# Side-chain substitutions in a minibinder against a DUF1902 protein

The target was a DUF1902 domain-containing protein from Pseudonocardiaceae, and the binder was a 67-residue helical minibinder.

Target sequence: MNSTIAIMLQFDWGTGPFWVSVDGEIPYDCCPDEINEVVPLSDELIDAVAEWDERMQRTYNDDVPQDSGIQDPEEEARWKDEGRELARRLKAEVGADVRVEYAPLGGAVEIIEG

Starting binder sequence: NEIKEFLDFLAEKIKSSRSKKELREIHQILRALRKEVWKRGKSPESIEDFRRIFNLLKEIQKKLKSQ

Co-folded model of the target and the binder:
């Protein structure tokens, strides 16, 4: 009997980018160096997600956290689109049995179809 | 104020918890609270609350890895 796994790709400050739910339990954040313990992903995808996450994490302004973020709106939009593409790649690698979602920063959760 | 009292309560729960489920619930609560603090602007109080929540989220992450 196999566990039911769902993964959401989601940026949040100070968390990992992979949000894992096992058997319908409350999701937890999973860092790129931990995700292969849950599902086998290619190094290329893991590295791409890590770079995507770090690009936004680096903008964290510890002095005024509310000023954090990619300041150029066009760059931010491209970053969000890149996250959506990474979620599609994630779905392609994990297949039909793992539910995949993408939560764009500031937007609604999107189900990523296989 | 109410946020600081709530954060004190949650910080104590994080320290004492032996439950991964409880820690994950607190993590979700803190993330939701941080979204509300984000909306309140850049007052020194809001900045401090945001920083404290950030550190508590990291503390939960470390504790979950050690269990």
């Amino acid at each position: 009997m196999n566990s039911t796994i769902a993964i959401m790709l989601q940026f949040d400050w100070g968390t990992g980018p992979f949000w894992v739910s096992v058997d319908g339990e409350i999701p937890y954040d999973c860092c790129p160096d931990e995700i292969n313990e849950v599902v086998p992903l290619s190094d290329e995808l893991i590295d791409a997600v890590a770079e995507w996450d770090e690009r936004m994490q680096r903008t964290y302004n510890d002095d005024v956290p509310q000023d954090s973020g990619i300041q150029d709106p066009e760059e931010e939009a491209r970053w969000k689109d890149e996250g959506r593409e990474l979620a599609r790649r994630l779905k392609a690698e994990v297949g039909a049995d793992v539910r995949v979602e993408y939560a764009p920063l500031g937007g609604a959760v999107e189900i990523i179809e296989g | 104020n109410e946020i600081k009292e709530f954060l004190d309560f949650l910080a104590e729960k994080i320290k004492s918890s032996r439950s991964k489920k409880e820690l994950r619930e607190i993590h979700q609560i803190l993330r939701a609270l941080r979204k509300e603090v984000w909306k309140r602007g850049k007052s020194p109080e809001s900045i401090e609350d945001f920083r404290r929540i950030f550190n508590l989220l990291k503390e939960i992450q470390k504790k979950l890895k050690s269990q």

The site consisted mainly of loops, including the target's Asp12 to Gly14 and Tyr60 to Val64, together with Trp19 on a strand and Pro65 to Asp67 in a helix. The binder met it with its second and third helices and the loop between them. All structures and changes in binding were computed by a model, and none was measured. Each candidate was compared with the parent sequence, the best design up to that point.

## 1. Arg31 to Thr

Substituting the binder's Arg31 with Thr made predicted affinity fall sharply. On the second helix, the arginine had formed a salt bridge with the target's Asp12 and packed against both that residue and Trp19. The candidate could not be placed reliably, plausibly because threonine is short and uncharged.

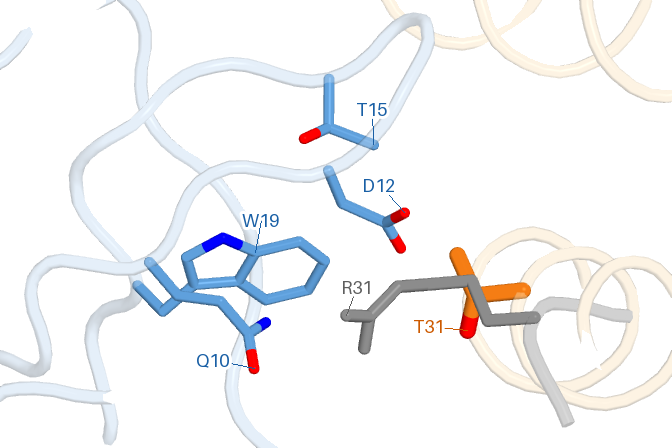
Arg31 (gray) to Thr (orange), with the target's Gln10, Asp12, Thr15 and Trp19 in blue. In every panel, a dashed line is a polar contact in that particular model; the text counts only contacts that most of the models share.

## 2. Phe54 to Val

With Phe54 changed to Val, predicted affinity was far lower. This third-helix ring had rested against the target's Trp13, Gly14 and Tyr60. No dependable binding arrangement emerged, suggesting that a small branched side chain could not cover that surface.

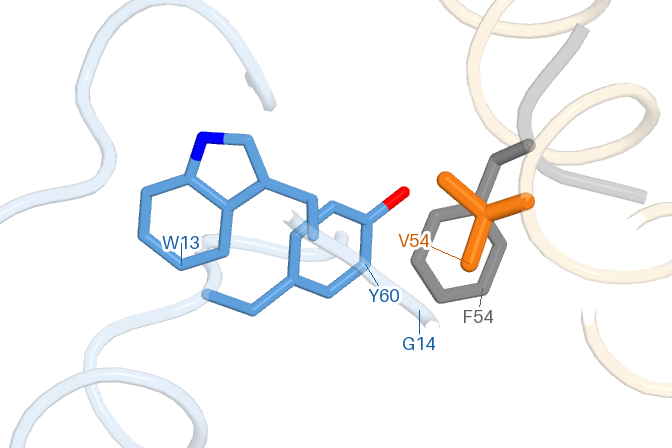
Phe54 to Val, beside the target's Trp13, Gly14 and Tyr60.

## 3. Arg31 to Asn

Arg31 to Asn caused a large decrease in predicted affinity. The binder's position was again uncertain. Asparagine can donate hydrogen bonds, but polarity alone apparently could not replace arginine's charge and reach toward the target's Asp12 and Trp19.

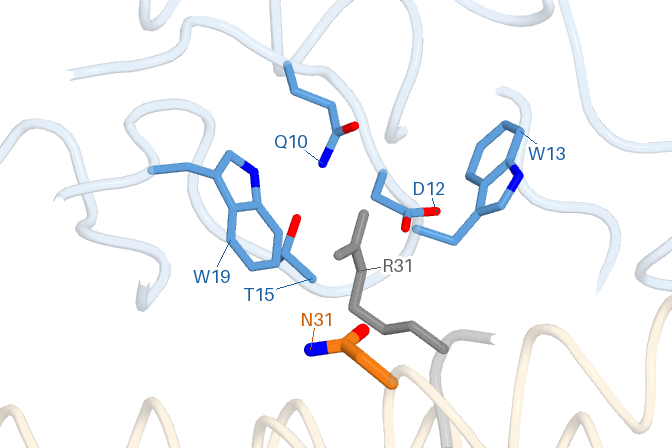
Arg31 to Asn, near the target's Gln10, Asp12, Trp13 and Trp19.

## 4. Ser46 to Glu

Ser46 to Glu left predicted affinity essentially unchanged. Both side chains, on the third helix, only grazed the target's Gln66, as befits a peripheral position. The binder's Gln61 gained a hydrogen bond to the backbone of the target's Gly14, without evident benefit.

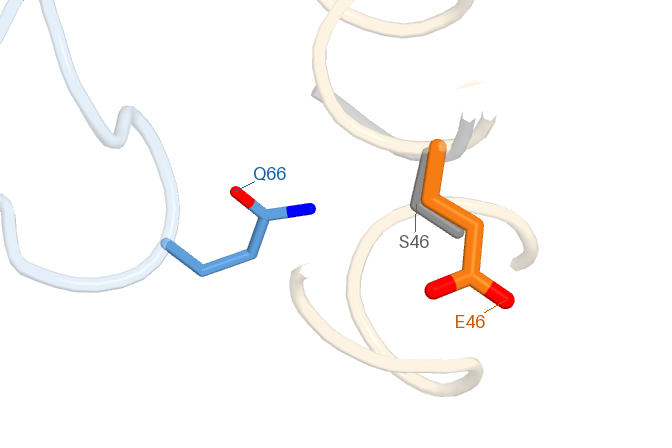
Ser46 to Glu, beside the target's Gln66.

## 5. Arg34 to Ile

Predicted affinity fell steeply when Arg34 became Ile. This second-helix arginine had made another salt bridge to the target's Asp12, while packing on Trp13 and hydrogen bonding to its backbone. Isoleucine can supply neither polar interaction, which may explain why the model found no convincing complex.

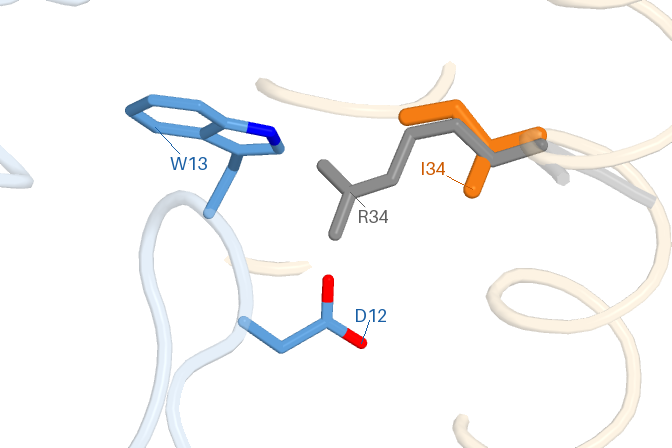
Arg34 to Ile, with the target's Asp12 and Trp13.

## 6. Phe50 to Tyr

Phe50 to Tyr made no appreciable difference to predicted affinity. Either ring on the third helix packed against the target's Tyr60 and Pro65, and the added hydroxyl appeared to be tolerated without finding a partner.

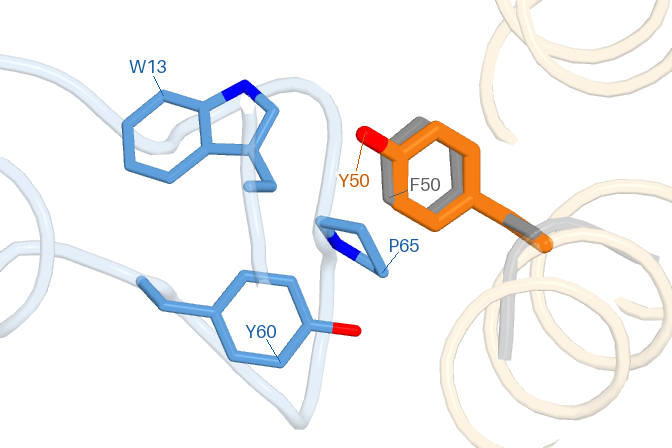
Phe50 to Tyr, near the target's Trp13, Tyr60 and Pro65.

## 7. Arg34 to Glu

Replacing Arg34 with Glu decreased predicted affinity. The salt bridge and the contacts with the target's Trp13 disappeared, and a negative charge now lay close to its Asp12. The binder's Gln61 gained packing on the target's Cys31. Since neutral isoleucine had also fared poorly, losing arginine's interactions probably mattered apart from any repulsion.

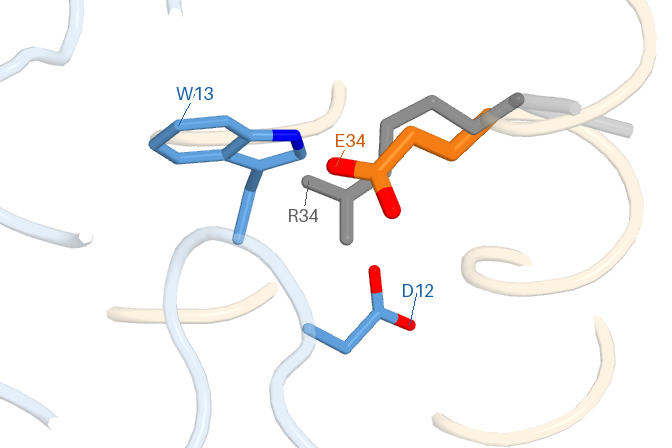
Arg34 to Glu, with the target's Asp12 and Trp13.

## 8. Arg31 to Lys

Arg31 to Lys gave a much lower predicted affinity. Although the positive charge remained, the binder had no reliable placement. The target's Asp12 and Trp19 may require arginine's flat guanidinium group, which can both pair with a carboxylate and lie against a ring.

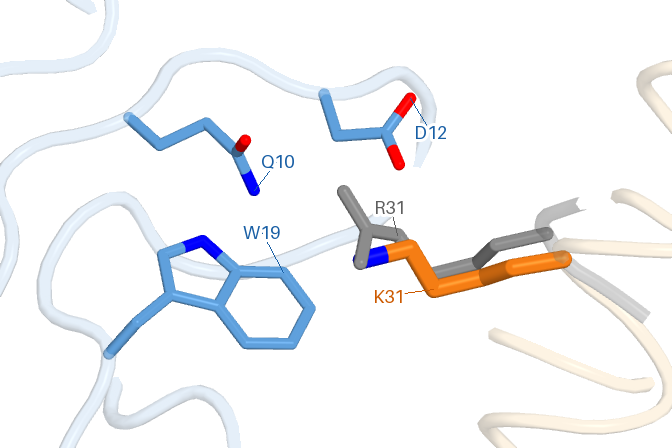
Arg31 to Lys, near the target's Gln10, Asp12 and Trp19.

## 9. Phe54 to Trp

Predicted affinity held steady when Phe54 became Trp. The indole packed against the same target residues, Trp13, Gly14 and Tyr60, so the site seemed to accommodate a larger aromatic group without rewarding it.

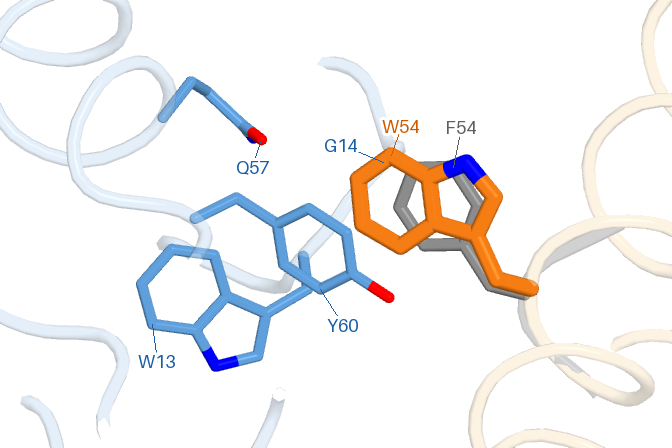
Phe54 to Trp, among the target's Trp13, Gly14, Gln57 and Tyr60.

## 10. Glu25 to Met

Glu25 to Met increased predicted affinity. Both residues packed from the second helix onto the target's Ile26, but methionine's nonpolar chain is probably the better partner for isoleucine. Two hydrogen bonds also appeared, from the binder's Gln28 to the backbone of the target's Pro27 and from the binder's Arg31 to the target's Gln10. This candidate became the parent sequence.

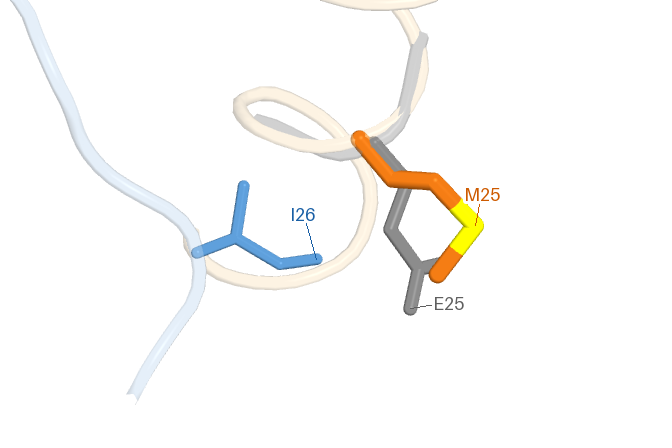
Glu25 to Met, beside the target's Ile26.

## 11. His27 to Lys

Predicted affinity fell with His27 to Lys. The second-helix histidine had packed on the target's Trp19, whereas lysine formed a salt bridge with its Asp29. Despite some new packing elsewhere, the binder's Met25 left the target's Ile26, and Arg31 lost its hydrogen bond to Gln10 and its packing on Asp12. An extra charge pair seemed a poor exchange for the ring contact.

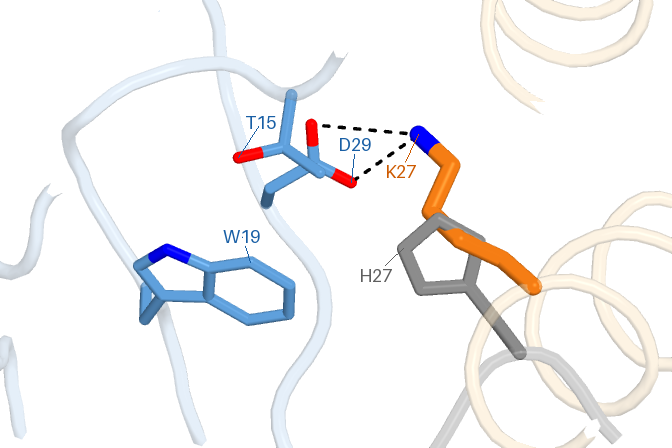
His27 to Lys, near the target's Thr15, Trp19 and Asp29.

## 12. Phe54 to Leu

Phe54 to Leu lowered predicted affinity greatly. Leucine still touched the target's Trp13 and Tyr60 but no longer reached Gly14. Both hydrogen bonds that had accompanied Met25 vanished, as did its packing, although the binder's Gln28 and Arg51 gained contacts. Together with valine, this suggested a need for a broad, flat ring rather than hydrophobicity alone.

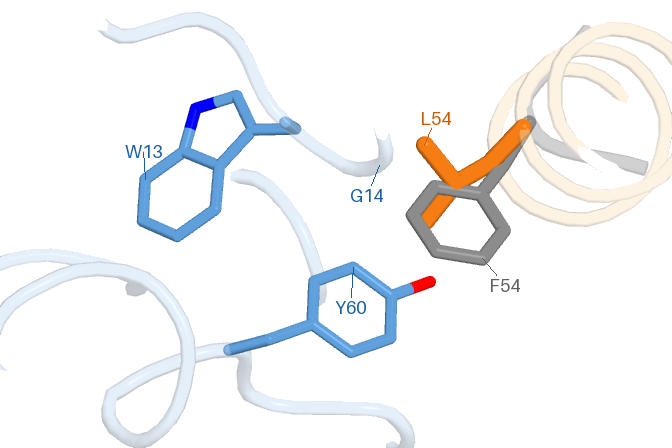
Phe54 to Leu, beside the target's Trp13, Gly14 and Tyr60.

## 13. Arg51 to His

After Arg51 to His, predicted affinity was about the same. Histidine preserved the hydrogen bond from the third helix to the backbone of the target's Asp62 and added packing on Asp62 and Pro65. A full positive charge therefore appeared dispensable here.

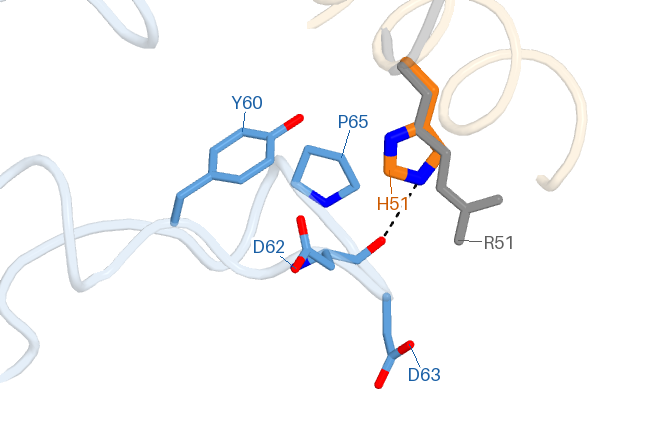
Arg51 to His, near the target's Tyr60, Asp62, Asp63 and Pro65.

## 14. Arg31 to Phe

Arg31 to Phe produced a steep fall in predicted affinity. The complex could not be modelled with confidence. A phenyl ring might pack on the target's Trp19, but it cannot reproduce the salt bridge to Asp12 or the hydrogen bond to Gln10.

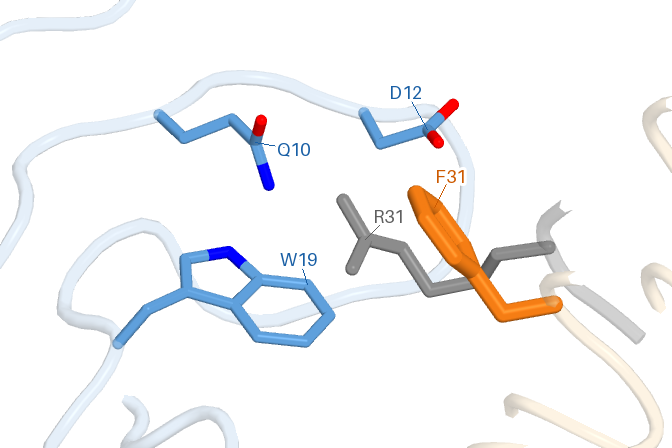
Arg31 to Phe, near the target's Gln10, Asp12 and Trp19.

## 15. Phe54 to Tyr

Predicted affinity rose when Phe54 became Tyr. The ring retained its packing on the target's Trp13, Gly14 and Tyr60, consistent with an aromatic preference. The hydroxyl made no identified hydrogen bond, and the binder's Arg31 lost packing on the target's Asp12, so the contacts did not explain the gain. Tyr54 joined Met25 in the parent sequence.

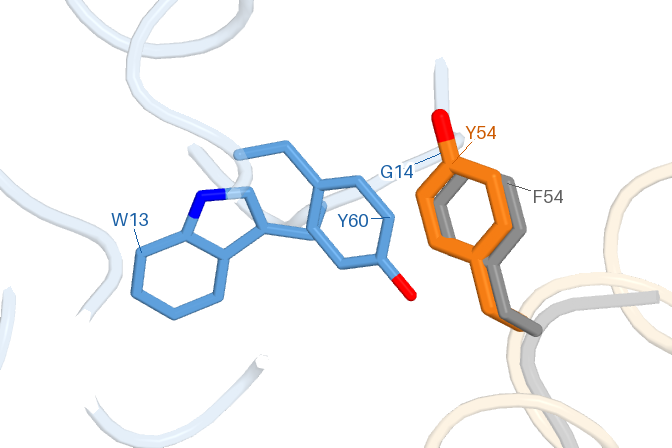
Phe54 to Tyr, beside the target's Trp13, Gly14 and Tyr60.

## 16. Gln28 to Asn

Shortening Gln28 to Asn decreased predicted affinity. This second-helix position lost its hydrogen bond to the backbone of the target's Pro27 and only brushed Trp19, Ile26 and Pro27. The binder's Met25, Arg31 and Lys65 also lost their respective links to the target's Ile26, Gln10 and Glu34. Which loss mattered, if any, was unclear.

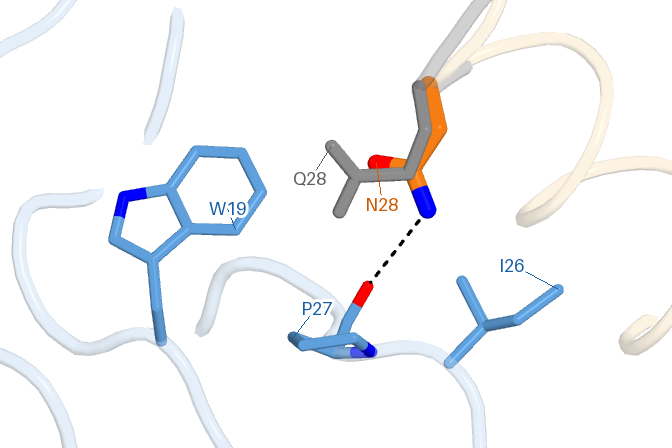
Gln28 to Asn, near the target's Trp19, Ile26 and Pro27.

## 17. Phe50 to Ile

With Phe50 changed to Ile, predicted affinity was higher. Packing shifted from the target's Tyr60 and Pro65 to Pro65 and Gln66. The binder's Trp38 gained contact with the target's Pro65, and Arg31 regained packing on Asp12. The binder's Arg51 traded a hydrogen bond to the backbone of the target's Asp63 for a salt bridge with Asp62. The smaller side chain may have let its neighbours settle more closely, and Ile50 entered the parent sequence.

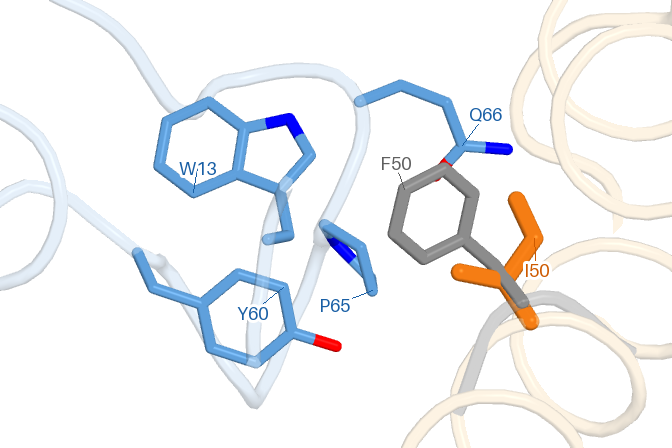
Phe50 to Ile, near the target's Trp13, Tyr60, Pro65 and Gln66.

## 18. Gln28 to Ala

Gln28 to Ala left predicted affinity much as it was. Alanine scarcely met the target's Ile26, and the hydrogen bond to the Pro27 backbone was gone. The binder's Met25 lost its packing, while Arg31 lost its bond to the target's Gln10 and its packing on Asp12. These contacts thus seemed dispensable in this setting, and were unlikely to explain the asparagine result alone. Gln28 was retained.

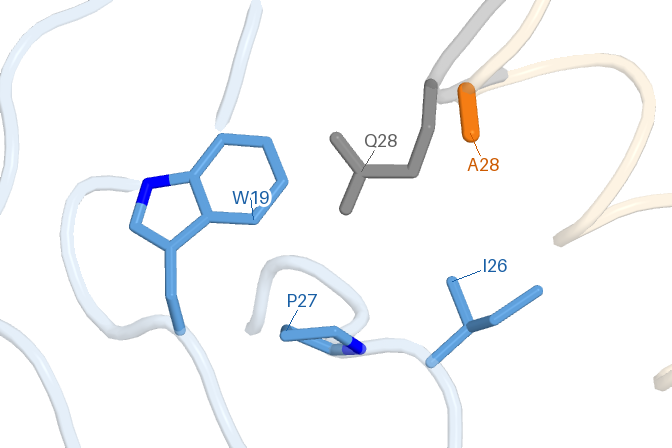
Gln28 to Ala, near the target's Trp19, Ile26 and Pro27.

## The resulting design and the preferences of the site

The best design carried Glu25 to Met, Phe50 to Ile and Phe54 to Tyr. Its interface was modelled with confidence, and its predicted affinity was far higher than that of the starting binder.

Final binder sequence: NEIKEFLDFLAEKIKSSRSKKELRMIHQILRALRKEVWKRGKSPESIEDIRRIYNLLKEIQKKLKSQ

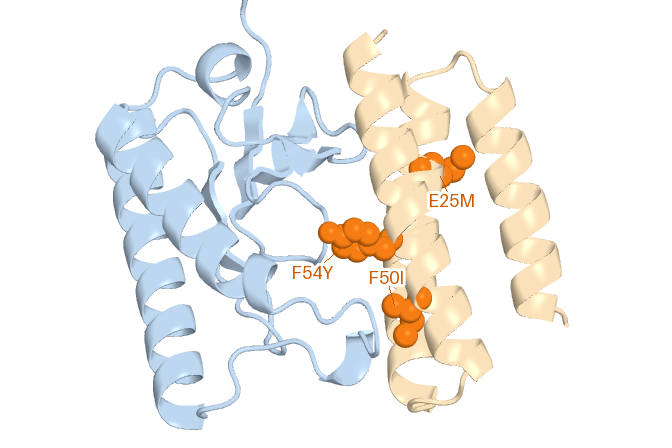
The final complex, with the target in pale blue, the binder in pale orange and the substituted side chains as orange spheres.

The predictions favored an interface built on the binder's Arg31 and Arg34, both paired with the target's Asp12 and packed against Trp19 and Trp13, respectively. Binder position 54 needed an aromatic ring over the target's Trp13, Gly14 and Tyr60, with tyrosine the best tested. Methionine was preferred to glutamate at position 25, beside the target's Ile26, and isoleucine to phenylalanine at position 50, against its Pro65 and Gln66. Positions 46 and 51 tolerated the single alternative tried at each. The binder's Trp38, Lys42 and Ile47 contacted the target's Val64 to Asp67 segment but were never varied.

The predictions argued against replacing either Asp12-bound arginine, even with lysine at position 31. They also disfavored valine or leucine at position 54, asparagine at position 28, and giving up the packing of the binder's His27 on the target's Trp19 for a lysine salt bridge.